# Reading the interface of a minibinder against a BolA family protein

The target is a bacterial BolA family transcriptional regulator, and the surface the binder covers takes in the edge of a β-sheet, a neighbouring helix and nearby loops. The 93-residue minibinder lays one strand along that edge, while the following strand and loop reach over the face of the sheet.

Target sequence: METNTIAELIKSGLNNAQVEVKDTTGGGDHFSAIVVSDDFQGLSLVDQHQLVYKSLGKYLTKEIHALQLKTLTMSEWNKNNSEE

Starting binder sequence: SILIVTIPLSVIKKLDEENMKTYILKDKDGNPVKLSVFQDKKGNPMFIIRHRGNPQMIMISKDIKKGEIIKFENGTTIEFKEDDTIEVTIDLN

Computed backbone of the complex, before any changes:
């Protein structure tokens, strides 16, 4: 599965999301993603993950065998970047 | 430093997002490294790693084969072992 396809699926399920996806092995089934969206505000980490998981739909577990996920609000993203 | 946790699948199958099991480990400086483990509603193993910063979540397909080793960018390795355990290796180097 291609990284840009995963990124577009995630963006389609969220409002104004910034998404970075990497193929961690080069094998097209293990991925790492960073997702920034204010849709995560007020949600637990598990609920944030479930929003991303929902946007991936049928591809999760079928074509995506492993996903490392980091979710951030825009405020959290800006704090991380402003410290450096 | 390398931290290793071995978790029986029978333990994971009893867990969910409201009933996680958390392992507390320490890095070489004594800072806590927390590993929370559960399964999602579809039965996929889920891992949350907390160390000094924003937590990271890892999902592994429940259909992963025994003996497969999965390596992540944060230095975490997960192996689905032949004895029905999952071994989580956290490399903090």

Binder residues M57, M59 and S61 form backbone hydrogen bonds with target L69, L67 and H65, respectively. All structures and binding effects described here are computed predictions, not laboratory measurements.

## The pairing strand and its surroundings

What does P55A+I64T do, where binder P55 rests against target L45 and binder I64 grazes target H65? It brings a predicted gain, and both mutations are carried forward. A55 only brushes target L45 and K70, and T64 has no steady contact. Elsewhere, binder M46 replaces D40 against target Y53, and binder E73 gains a salt bridge to target K22. Removing proline may relax the strand, though neither mutation is tested alone.

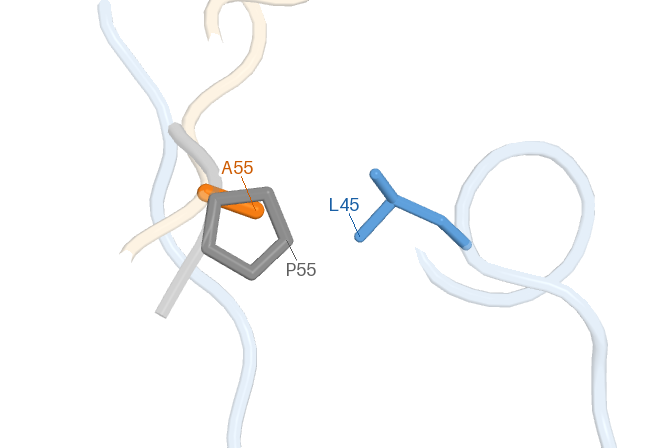
P55A beside target L45, with the old side chain in gray, the new one in orange and the target in blue. Dashes in these pictures mark polar contacts in a single prediction; the text follows the consensus of the predictions, so the two can differ.

Binder I70 lies on target H30, E73 engages target K22, T24, S32 and Q68, and N74 skims that same Q68, so how does I70F+E73D+N74D fare? With a predicted gain, it becomes the best design so far. F70 covers target H30 and A66, and D74 hydrogen-bonds to target Q68, while D73 keeps only faint contacts. The additions at 70 and 74 may outweigh what the shorter aspartate gives up.

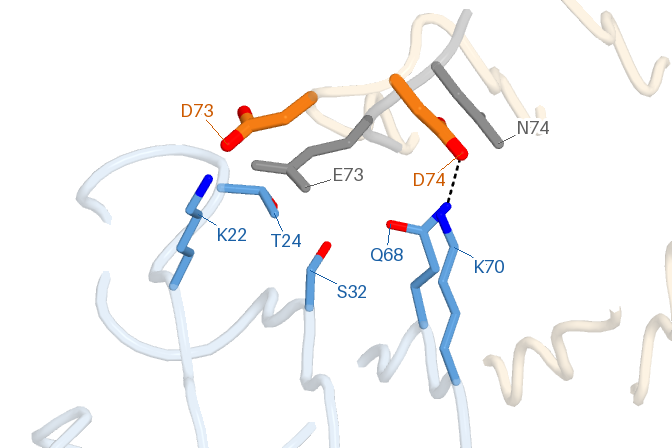
E73D+N74D with target K22, T24, S32, Q68 and K70.

What follows from M59W+D74S, given that binder M59 sits against target L60 and T61 and D74 bonds to target Q68? The result is a predicted loss. W59 spreads further, onto target Y53, H65 and A66, and S74 keeps the hydrogen bond, so the contacts do not explain it. Tryptophan may be too bulky, or the charge at 74 may matter.

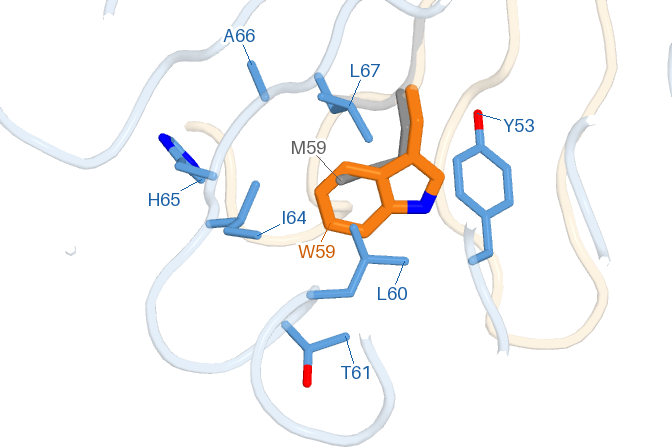
M59W among target Y53, L60, T61, H65 and A66.

How does I60A+S61N compare, when binder I60 lightly touches target H65 and A66 and S61 nestles against target T61 and H65? This mutant shows a predicted loss. A60 keeps the light contacts, and N61 retains the backbone pairing while adding a hydrogen bond to the backbone of target T61. Alanine may support the strand less well than isoleucine, or asparagine may fit the loop less comfortably than serine.

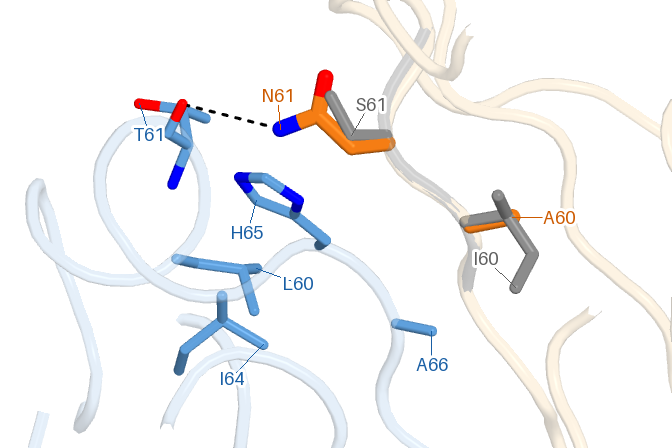
I60A+S61N near target T61, H65 and A66.

Binder N54 grazes target N80, M57 lies across target V46, H49 and Y53, and F72 leans on target Q68, so what comes of N54S+M57Q+F72S? The predicted loss is large. S54 has no steady contact, Q57 hydrogen-bonds to target H49 and Y53 but leaves V46, and S72 still meets target Q68, which loses its bond to binder D74. The new polar bonds probably fail to repay the removal of two hydrophobic side chains.

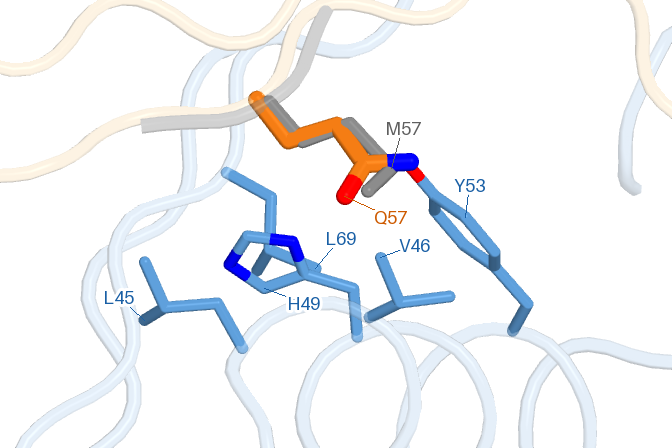
M57Q with target V46, H49, Y53 and L69.

What about M59F+K71L, which replaces the binder methionine on target L60 and T61 and a lysine that skims target T24? Predicted binding is essentially unchanged, and the mutations are not kept. F59 contacts target Y53, L60, A66 and L67, while L71 stays peripheral. This site seems to accommodate a phenyl ring, with no evident benefit.

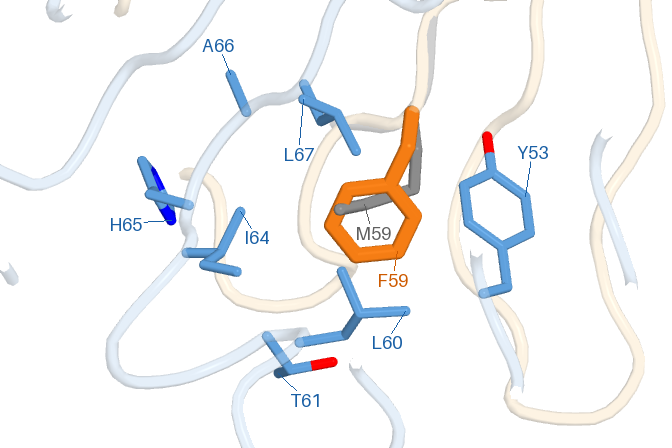
M59F among target Y53, L60, A66 and L67.

## The face of the sheet

What happens with I60V+D73V, where binder I60 brushes target H65 and A66 and D73 brushes target K22 and T24? A predicted loss follows. V60 touches much as isoleucine does, and V73 settles on target S32. The contacts offer no clear cause, but removing a negative charge near target K22 could be costly.

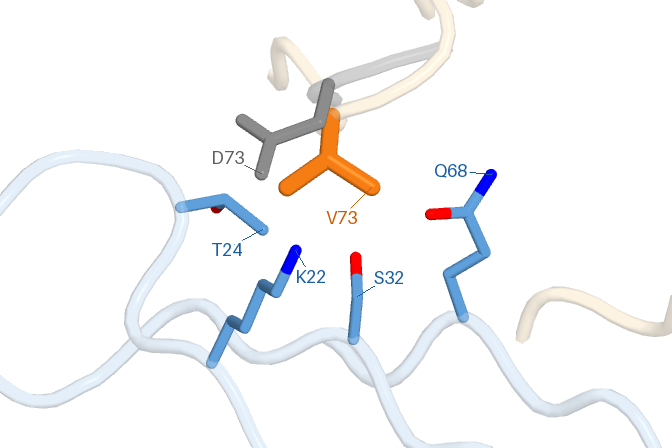
D73V near target K22, T24, S32 and Q68.

How does I48Q+D73T+D74T do, given binder I48's faint contact with target L45 and V46, D73's with target K22 and T24, and D74's bond to target Q68? It gives a predicted loss. T73 meets target K22 and S32, but T74 and binder Q56 both lack their bonds to target Q68. Q48 hardly reaches target V46, and binder M57 comes away from it. The cost may lie at the sheet, the helix or both.

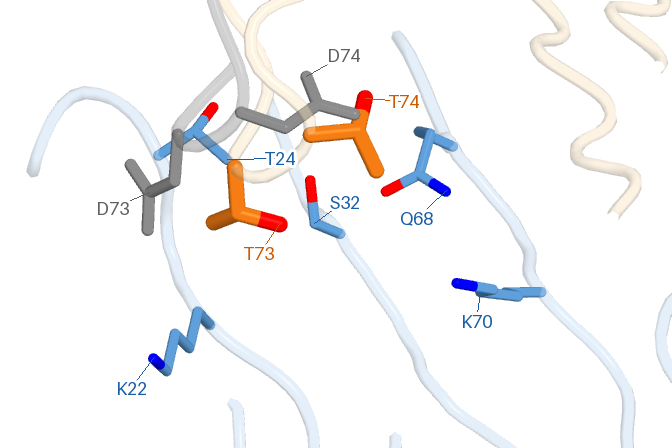
D73T+D74T with target K22, S32, Q68 and K70.

Binder K71 skims target T24 and F72 presses on target Q68, so what does K71H+F72N do? It causes a large predicted loss. H71 remains marginal, and N72 keeps contact with target Q68 and even adds a hydrogen bond. Since position 71 tolerates leucine in an earlier mutant, the likelier cause is the missing phenyl ring, whose nonpolar bulk a small amide cannot replace.

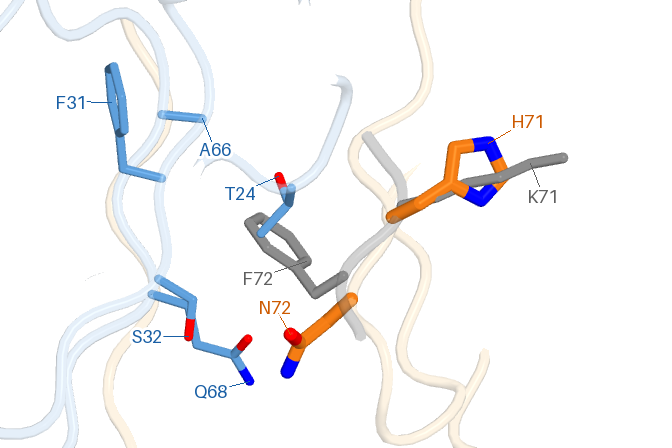
K71H+F72N near target T24, F31, S32 and Q68.

And F72L+T76L, which changes that same ring along with binder T76, at the fringe of target Q68? The prediction stays about level, so the best design so far stands. L72 lightly touches target T24 and Q68, and L76 remains on the fringe. Binder D73 gains a salt bridge to target K22 as D74 loses its bond to target Q68. Hydrophobic character may matter more than aromaticity at 72, although T76L could be compensating.

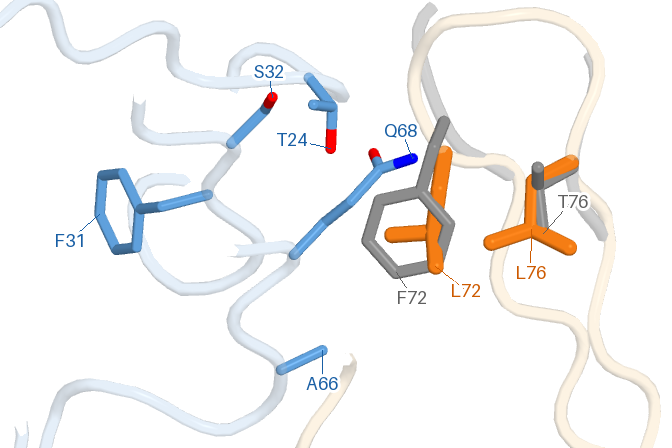
F72L+T76L near target T24, A66 and Q68.

What results from F70I+T76I, where binder F70 covers target H30 and A66 and T76 just reaches target Q68? A predicted gain makes this the best design so far. The restored I70 rests on target H30, I76 still only grazes target Q68, and binder D73 forms a salt bridge with target K22. The ring at 70 thus appears dispensable. Isoleucine suits β-strands and may steady the binder on either side of its acidic loop.

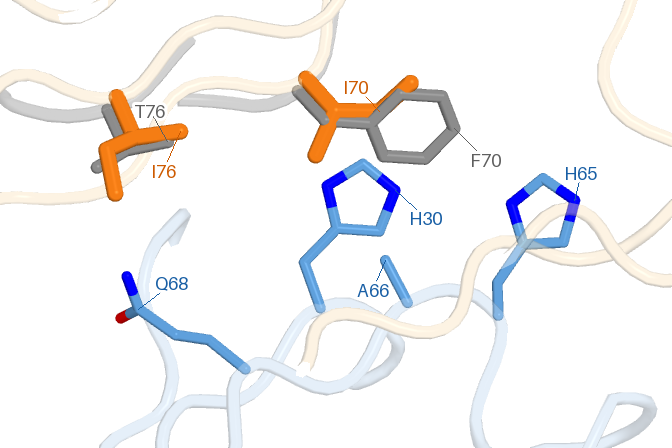
F70I+T76I with target H30, H65, A66 and Q68.

Binder I48 skims target L45 and V46, F72 now lies on target T24 and Q68, and D73 pairs with target K22, so how does I48V+F72H+D73S turn out? The outcome is a large predicted loss. V48 stays marginal, and H72 and S73 both contact target Q68, but the packing on target T24, the K22 salt bridge and binder D74's bond to Q68 disappear. A more polar ring and a missing charge may both contribute.

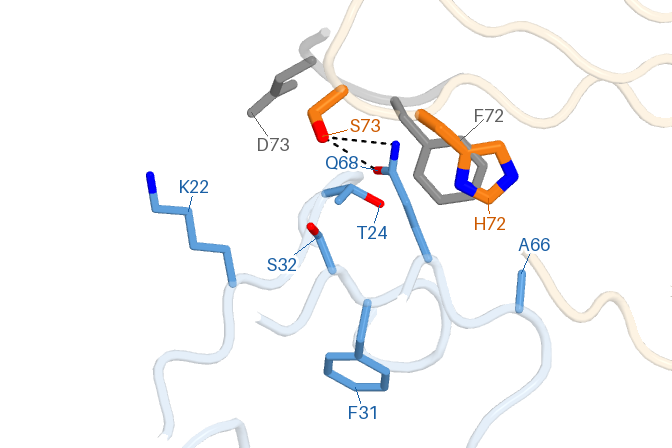
F72H+D73S near target K22, T24, S32 and Q68.

## The rim of the site

What is the effect of N44H+Q56R, when binder N44 grazes target T61 and Q56 hydrogen-bonds to target Q68 while lying against K70? Here the predicted loss is large. H44 settles on target T61. R56 still touches target Q68 but without the hydrogen bond, and binder D74 loses a salt bridge to target K70. A positive charge beside that lysine plausibly upsets the polar network, though H44 may share the blame.

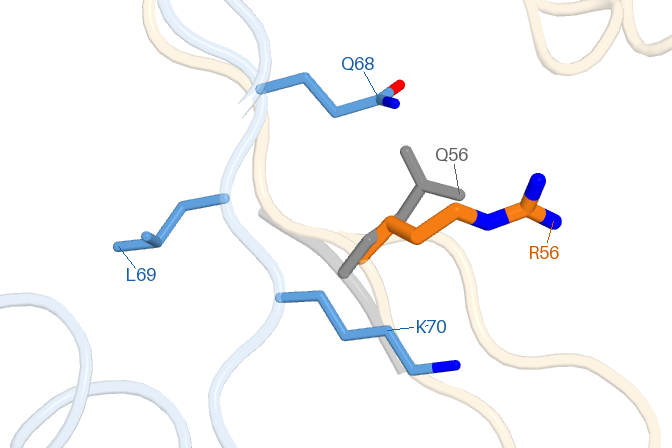
Q56R beside target Q68, L69 and K70.

Where does R50Y+D73W lead, with binder R50 just reaching target L45 and D73 paired with target K22? It leads to a predicted loss. Y50 makes no lasting contact, while W73 stretches over target K22, S32, A33 and I34. The salt bridge goes, and target Q68 loses its packing with binder Q56 and its bond to binder D74. The broader coverage apparently does not make up for these interactions.

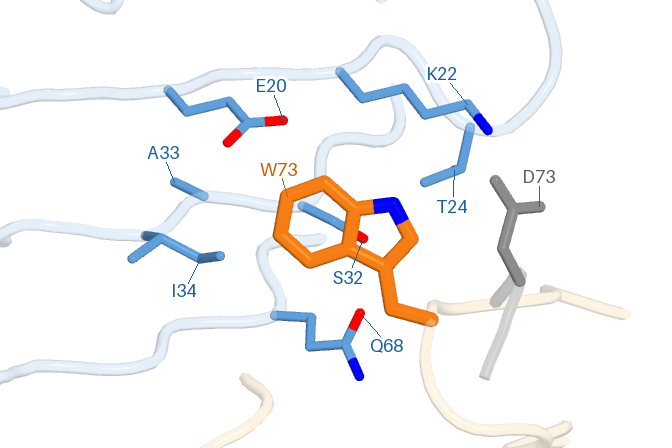
D73W with target K22, S32, A33, I34 and Q68.

## Both sides of the paired strands

Binder M57 spans target V46, H49 and Y53, T64 brushes target H65, and F72 sits on target T24 and Q68, so what does M57Q+T64L+F72Y yield? It yields a predicted loss. Q57 again trades target V46 for hydrogen bonds to H49 and Y53, and L64 has no steady contact. Y72 keeps the ring's contacts, adds target S32 and bonds to the backbone of target Q68. Retaining a large ring may explain why this loss is smaller than with N54S+M57Q+F72S, although other residues differ too.

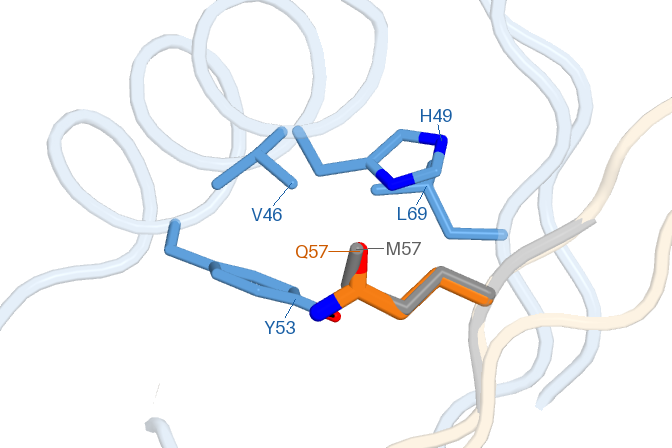
M57Q beside target V46, H49, Y53 and L69.

How does M59L+T64Q+F72Q fare, starting from binder M59 on target L60 and T61, T64 near target H65, and F72 on target T24 and Q68? It suffers a large predicted loss. L59 lies against target Y53 and L60, Q64 bonds to the backbone of target H65, and Q72 bonds to target T24 and the backbone of F31. Binder D74 loses its bond to target Q68. The polar residue at 72 is the likeliest cause, though the other mutations cannot be cleared.

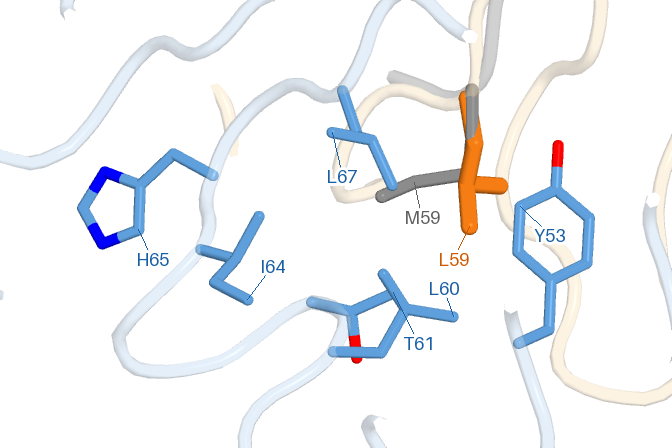
M59L among target Y53, L60, T61 and L67.

## The whole interface

The best design overall carries P55A+I64T+E73D+N74D+T76I, a large predicted gain over the start.

Final binder sequence: SILIVTIPLSVIKKLDEENMKTYILKDKDGNPVKLSVFQDKKGNPMFIIRHRGNAQMIMISKDTKKGEIIKFDDGITIEFKEDDTIEVTIDLN

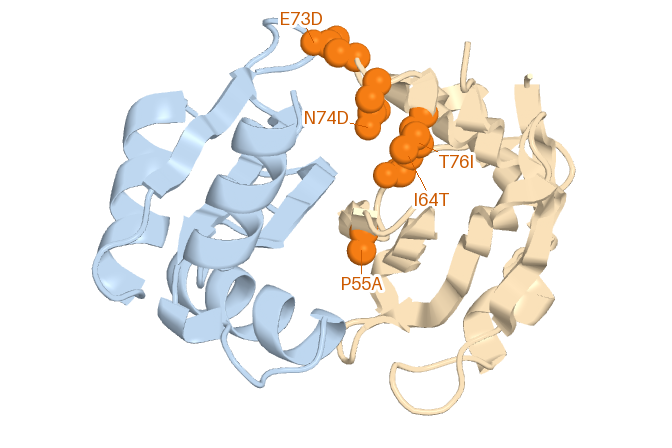
The final complex, with the target in pale blue, the binder in pale orange and side chains that differ from the start as orange spheres.

The predictions favor a binder that pairs its backbone with the target's sheet edge through positions 57, 59 and 61. Because every mutant combines mutations, the side-chain preferences are inferences: methionine at 57 against target V46, H49 and Y53, methionine or phenylalanine at 59 against target L60, and a small serine at 61, with alanine at 55 and isoleucine at 60 along the strand.

Over the face of the sheet, they favor a hydrophobic residue at binder position 72, phenylalanine or perhaps leucine, with isoleucines at 70 and 76. Around it sit specific polar partners: binder Q56 and D74 hydrogen-bond to target Q68, and binder D73 and D74 pair with target K22 and K70.

The predictions argue most consistently against serine, asparagine, histidine or glutamine at 72. They also disfavor designs with arginine at 56, glutamine at 57 or either aspartate removed, even when the replacement adds hydrogen bonds or covers more of the target.